The target was the molecular chaperone Hsp90 from Negativicutes, possibly a single domain of it. Its site combined a largely hydrophobic helical surface with neighbouring loops and several charged side chains.

Target sequence: MTRKDMEKVVQDMIAAKSCYPVLRARGEEWLNAGDTDTEEAAWKKLVAQAKVDIMPIDDLISFAASETGAKVLGKEGAEMLLKHAQAIKAQGAEYCDCPACKGAAIVIEYENLYD

Starting minibinder, 63 residues: QNIYSKKELIRFIKEIFERRETPLARLIMMFALDKLENYSEETLQDLFEELKEDEKEYKAKQQ

Computed backbone of the complex, before any changes:
Amino acid sequence: MTRKDMEKVVQDMIAAKSCYPVLRARGEEWLNAGDTDTEEAAWKKLVAQAKVDIMPIDDLISFAASETGAKVLGKEGAEMLLKHAQAIKAQGAEYCDCPACKGAAIVIEYENLYD
Amino acid sequence: QNIYSKKELIRFIKEIFERRETPLARLIMMFALDKLENYSEETLQDLFEELKEDEKEYKAKQQ
């Protein structure tokens, strides 16, 4: 994984509607820190935020099965989400597969980019 | 109905989402943020009360 490859990942992650504002800000800070002496520090902050914000698949399943999930999504919406989350978990997913979480998972996987 | 208007409930819920201090707030924000206007006032009141209690309990556990 090169920095240029990771720039694409981070750009896609922060463009997602599901990306939280602080995670987006950390992504922008890292993208802007390229070729500066703050680059590695910005990366560490981005990784830390991704770990906070990423949605574990079991938390998604629990939400989709909950009364609160049914209120937010409607009964049919919650059932569809539950089936989807269970299916991707069976395929090996550790996290929600929304665009923001897909990017966050890659950021976390390559947290040692500067090592 | 004699507590807060729908507009006020949406504002309060958005403030909790800005803080996003708890796993539950993050989950609800992920699915509800762009359709808060579509919920009934009753549903918004239920969500607001649940989010407030969740945040209060979460902060107590961190102390």

All structures and changes in binding described here were predicted by computation, not measured.

When introduced into the starting binder, proline 23 to lysine and methionine 30 to lysine improved predicted binding. Both lay in helix 2. Pro23 had made no lasting contact, whereas Lys23 formed a salt bridge with target Asp59, and residue 30 moved from target Met55 to Tyr20. The new charge pair may have helped, though neither edit was tested alone. This mutant became the template, the design on which further edits were made.

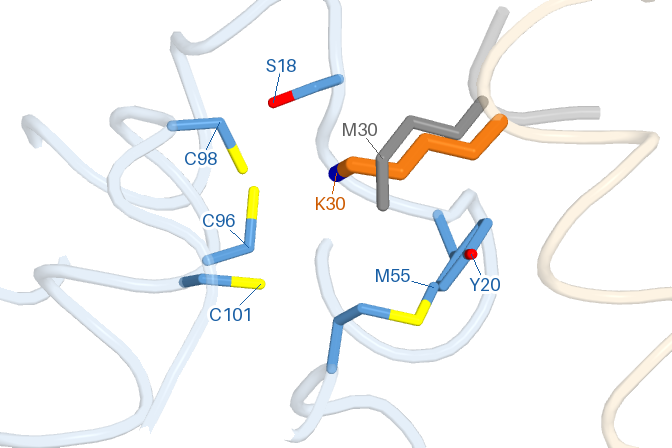
Methionine 30 to lysine, with the old side chain gray, the new one orange, and target residues including Tyr20 and Met55 blue. These views use one predicted model apiece and draw its polar contacts as dashes; the text follows the consensus of the predictions, so the two can differ.

With arginine 20 to serine, isoleucine 28 to valine and glutamate 50 to aspartate, the modelled grip was tighter than before. Loop residue 20 traded packing against target Val22 for a backbone hydrogen bond to Tyr20, and residue 28 shifted from target Phe63 and Thr68 to Val72. In helix 3, Asp50 kept the hydrogen bond to target Thr68 and added a salt bridge with Lys71. The shorter side chains perhaps seated the binder better, although its Lys23 salt bridge was lost. This became the template.

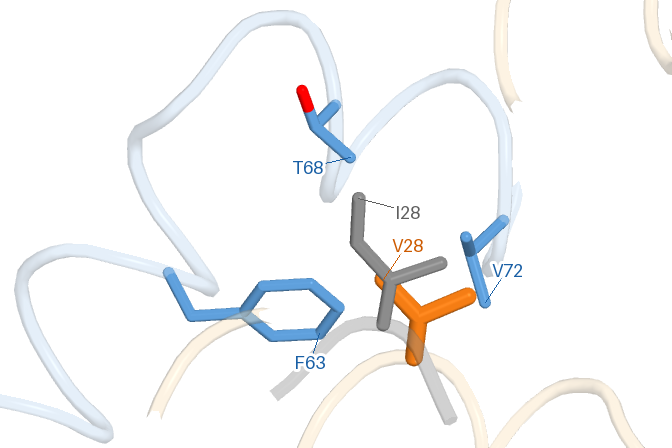
Isoleucine 28 to valine beside target Phe63, Thr68 and Val72.

The mutant with phenylalanine 17 to leucine, alanine 32 to valine and aspartate 34 to tryptophan was predicted to be a severely compromised binder. Binder residues 17 and 20 lost their backbone hydrogen bonds to target Tyr20. Trp34, in a loop, still lay against target Lys17 but could not pair with its charge, and Val32 replaced Val28 against target Val72. The lost polar contacts may explain the drop. The template was kept.

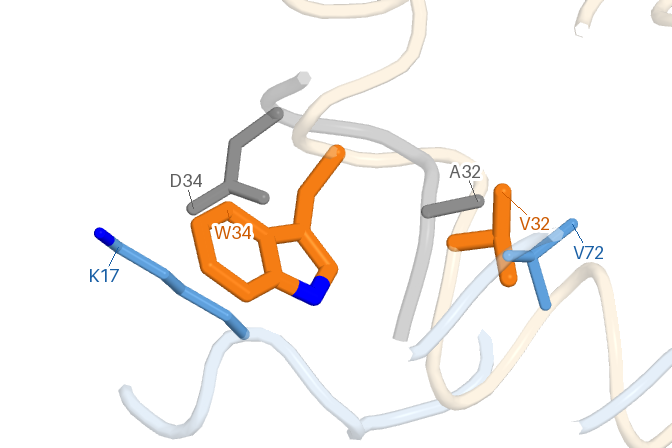
Aspartate 34 to tryptophan and alanine 32 to valine, with target Lys17 and Val72.

After valine 28 to tryptophan, lysine 35 to isoleucine and aspartate 50 to tryptophan, computed binding was far weaker. The original residues had engaged target Thr68, Lys71 and Val72. The mutant could not be placed reliably, so crowding by two bulky rings remained a guess. The edits were dropped.

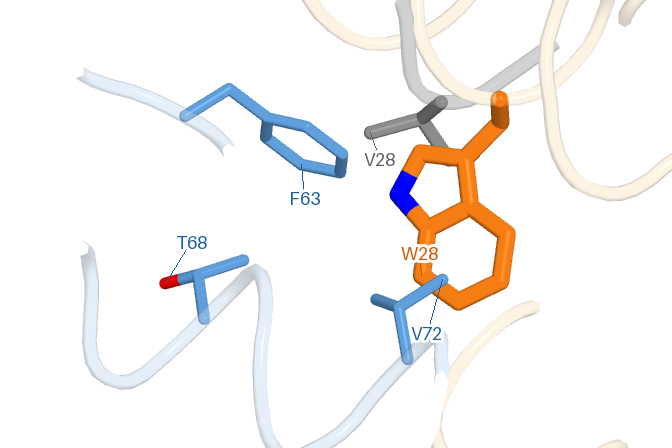
Valine 28 to tryptophan, with target Phe63, Thr68 and Val72.

Introducing phenylalanine 17 to leucine, arginine 19 to tyrosine and aspartate 46 to tyrosine had essentially no effect on predicted binding. In helix 1, Leu17 kept the backbone hydrogen bond to target Tyr20, which binder residue 19 still only grazed. Residue 46 extended its reach from target Lys71 to Glu67 and Thr68, but packing lost by binder Leu24, Val28 and Leu47 may have offset this. The template stayed.

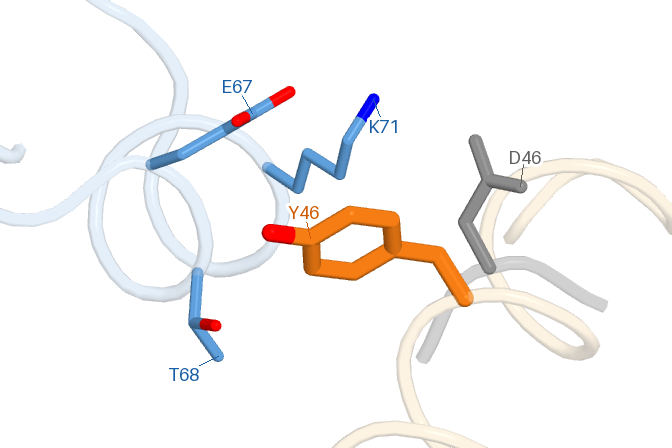
Aspartate 46 to tyrosine beside target Glu67, Thr68 and Lys71.

With arginine 26 to tyrosine, valine 28 to leucine and methionine 29 to phenylalanine, the expected grip was looser than the template's. Tyr26 made a hydrogen bond to target Asp53 in place of a salt bridge, and Leu28 left target Val72 for Phe63. Phe29 spread across target Ser18 to Pro21, while binder Leu24 lost its packing. Broader aromatic contact apparently did not repay the losses, and the edits were discarded.

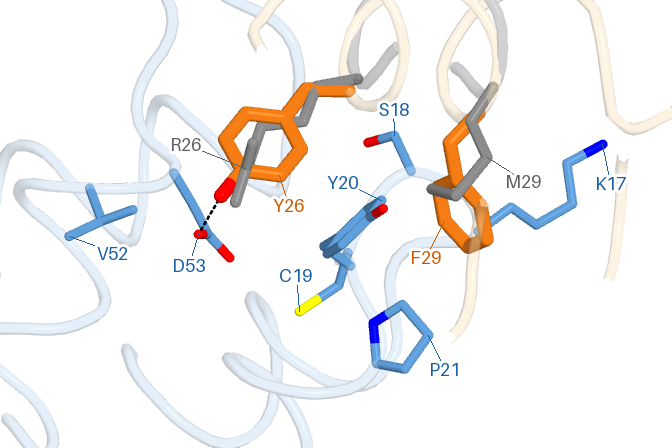
Arginine 26 to tyrosine and methionine 29 to phenylalanine, with target residues including Tyr20, Pro21 and Asp53.

The mutant carrying arginine 19 to leucine and phenylalanine 31 to valine behaved in the model as a much poorer binder. Residue 19 remained at the fringe. Phe31 had filled a hydrophobic patch of target Leu60, Phe63, Leu73 and Leu81; the smaller valine touched Val72 but no longer reached Leu60 or Leu81. That underfilling was the likely cause. The template was unchanged.

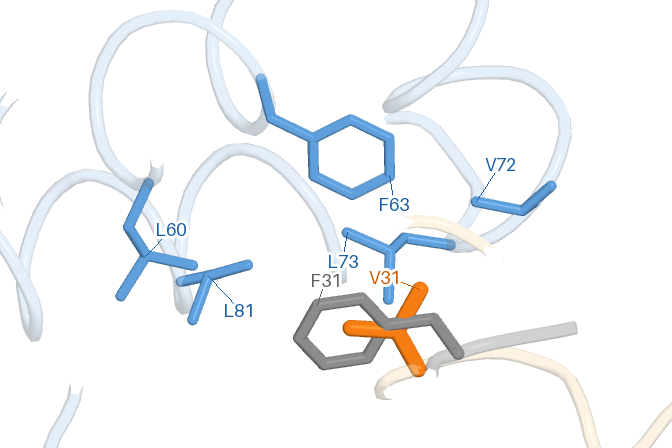
Phenylalanine 31 to valine, with target Leu60, Phe63, Val72, Leu73 and Leu81.

Predicted binding after phenylalanine 17 to arginine, valine 28 to glutamine and aspartate 46 to tyrosine was much weaker. Arg17 lost the backbone hydrogen bond to target Tyr20, polar Gln28 only brushed target Val72, and binder Asp50 lost its salt bridge. Since Tyr46 had been tolerated earlier, the other two edits were the likelier culprits. None was kept.

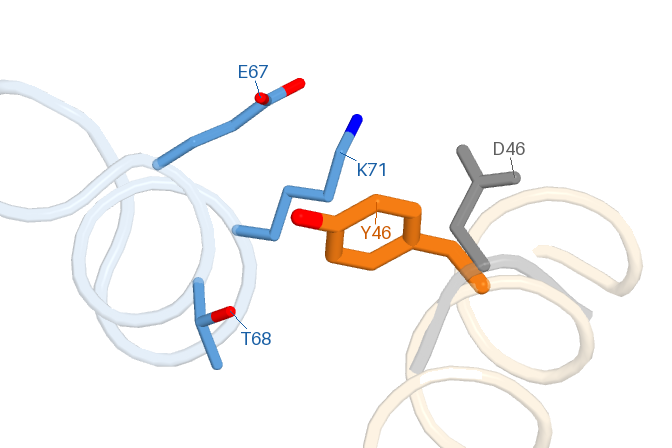
Aspartate 46 to tyrosine, with target Glu67, Thr68 and Lys71.

Placed in the template, valine 28 to leucine, aspartate 34 to threonine and aspartate 50 to leucine greatly impaired modelled binding. Leu28 again moved from target Val72 to Phe63. Removing the aspartates erased salt bridges to target Lys17 and Lys71, and Leu50 could rest against target Thr68 but not hydrogen bond to it. Poorer charge matching probably contributed, and the template stood.

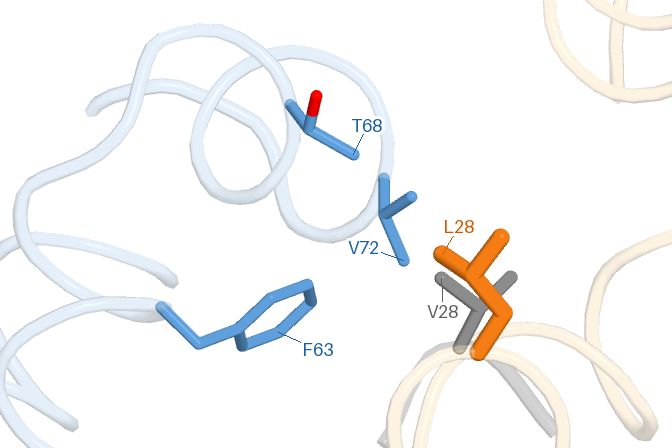
Valine 28 to leucine beside target Phe63, Thr68 and Val72.

With isoleucine 16 to tryptophan, phenylalanine 17 to serine and aspartate 50 to tyrosine, the computed grip was far looser. In the template, Ile16 and Phe17 lay by target Tyr20, and Asp50 held target Thr68 and Lys71. Tyrosine lacks aspartate's charge, but no dependable complex emerged to explain the result. The edits were set aside.

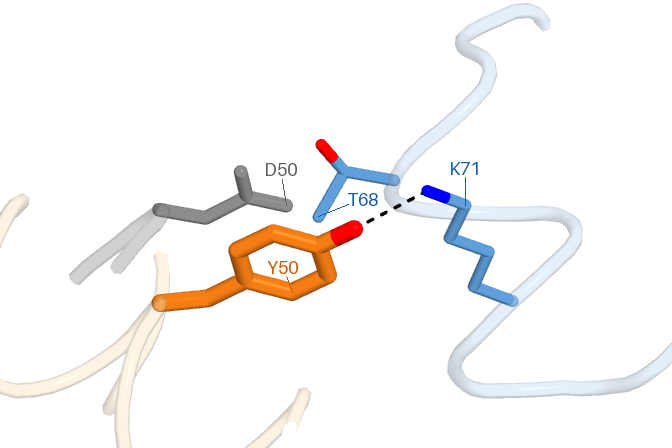
Aspartate 50 to tyrosine, with target Thr68 and Lys71.

The mutant with phenylalanine 12 to tyrosine, glutamate 21 to aspartate and leucine 47 to isoleucine was predicted to be an improved binder. Neither Tyr12 nor Asp21 held a stable contact, and Ile47 kept target Val72 while releasing Lys71. Elsewhere, binder Lys23 regained its salt bridge, Leu27 reached target Asp59, and Arg26 replaced Phe17 and Ser20 in backbone hydrogen bonding to target Tyr20. The edited residues' own contacts did not explain the gain, which may have been indirect. This became the template.

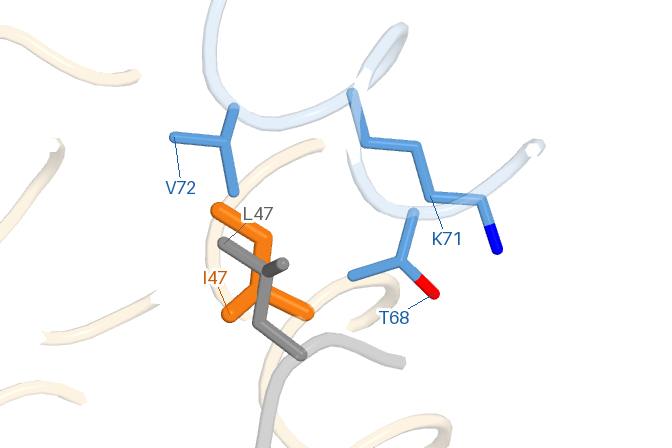
Leucine 47 to isoleucine, with target Thr68, Lys71 and Val72.

After lysine 23 to arginine and tyrosine 39 to leucine, expected binding was far weaker. Arg23 preserved the salt bridge to target Asp59 and added packing with Met55 and Pro56. Loop residue Tyr39 had both leaned on target Val72 and hydrogen bonded to its backbone, whereas leucine, shorter and without a hydroxyl, did neither. That loss seemed the more plausible cause. Both edits were dropped.

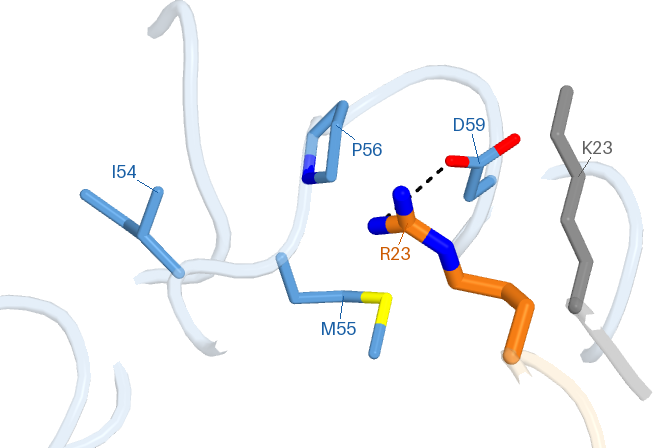
Lysine 23 to arginine beside target Ile54, Met55, Pro56 and Asp59.

Introduced together, arginine 26 to threonine, leucine 33 to methionine and aspartate 50 to glutamate sharply impaired predicted binding. Thr26 still touched target Tyr20 but lost the backbone hydrogen bond there and the salt bridge to Asp53. Met33 came away from target Pro21. Glu50 retained aspartate's polar contacts, pointing to the other edits as the main cost. The template was retained.

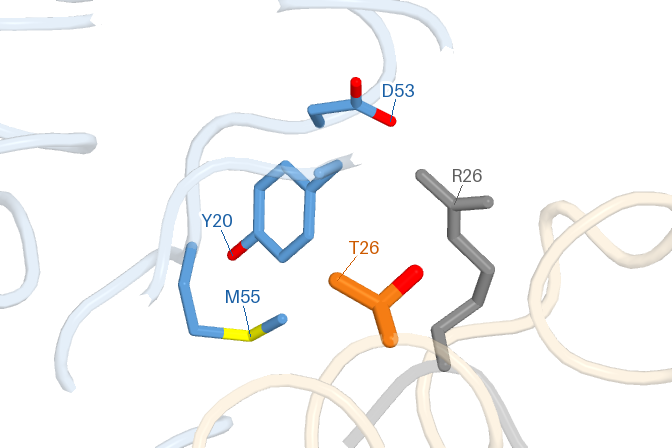
Arginine 26 to threonine, with target Tyr20, Asp53 and Met55.

With arginine 11 to lysine, alanine 32 to glycine and isoleucine 47 to leucine, the modelled grip was looser than before. Residue 11 stayed off the interface, and residue 32 stayed marginal. Leu47 touched target Lys71 again, and backbone bonding to target Tyr20 reverted from binder Arg26 to Phe17 and Ser20. This suggested that residue 47 influenced the seating, though glycine could also have destabilised helix 2. The edits were not kept.

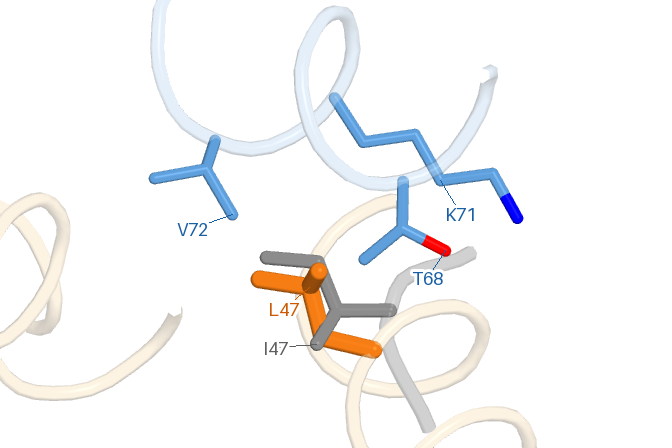
Isoleucine 47 to leucine, with target Thr68, Lys71 and Val72.

The mutant bearing leucine 24 to tyrosine and phenylalanine 31 to histidine was computed to be a badly compromised binder. Tyr24 gained a hydrogen bond to target Thr68 but left Phe63. The smaller, more polar His31 lost target Leu60 and Leu81, as valine had, again suggesting a need for a large nonpolar group. Binder Lys23 also lost its salt bridge. The template remained.

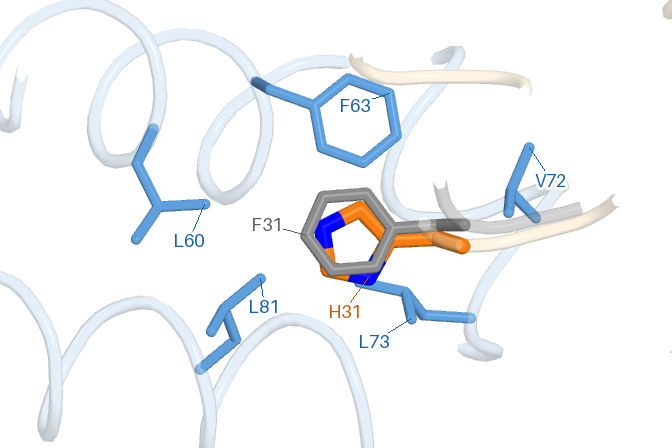
Phenylalanine 31 to histidine, with target Leu60, Phe63, Val72, Leu73 and Leu81.

Predicted binding after leucine 27 to threonine, valine 28 to phenylalanine and leucine 33 to tyrosine was much weaker. Thr27 kept target Met55 and Phe63 but lost Asp59, Phe28 exchanged target Phe63 for Thr68, and Tyr33 left target Pro21. Binder Leu24 also lost its packing, perhaps displaced by the nearby ring of Phe28. These edits were discarded.

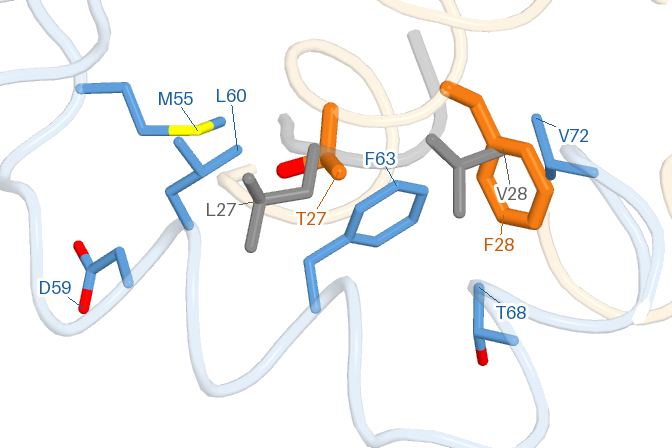
Leucine 27 to threonine and valine 28 to phenylalanine, with target residues including Met55, Phe63, Thr68 and Val72.

The best design was the template carrying Tyr12, Ser20, Asp21, Lys23, Val28, Lys30, Ile47 and Asp50, which was predicted to bind far better than the starting binder.

Final sequence: QNIYSKKELIRYIKEIFERSDTKLARLVMKFALDKLENYSEETLQDIFEDLKEDEKEYKAKQQ

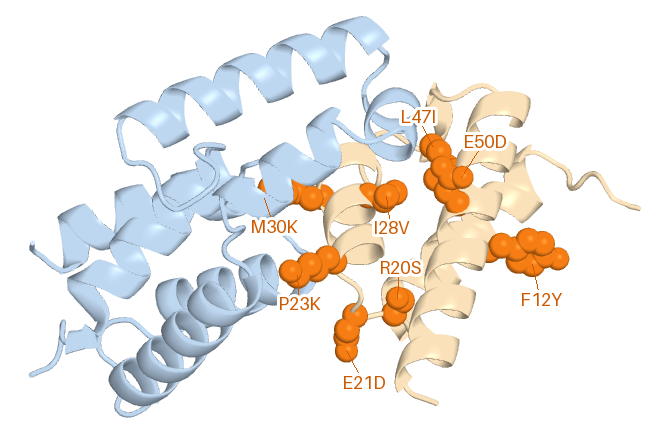
The whole final complex, with the target pale blue, the binder pale orange and side chains changed from the start as orange spheres.

Because edits always came in groups, preferences at single positions remained inferences. The predictions favored a hydrophobic face on binder helix 2: phenylalanine at 31 against target Leu60, Phe63, Leu73 and Leu81, leucines at 24 and 27 against target Phe63, and a compact valine at 28. Binder Tyr39 and Ile47 flanked target Val72, and binder Leu33 covered target Pro21. Around this core they favored matched charges, with binder Lys23 and Arg26 facing target Asp59 and Asp53, and binder Asp34 and Asp50 facing target Lys17 and Lys71. They disfavored mutants that made position 31 smaller or polar, put a larger or polar group at 28, removed the tyrosine at 39, or stripped the charge from 26, 34 or 50.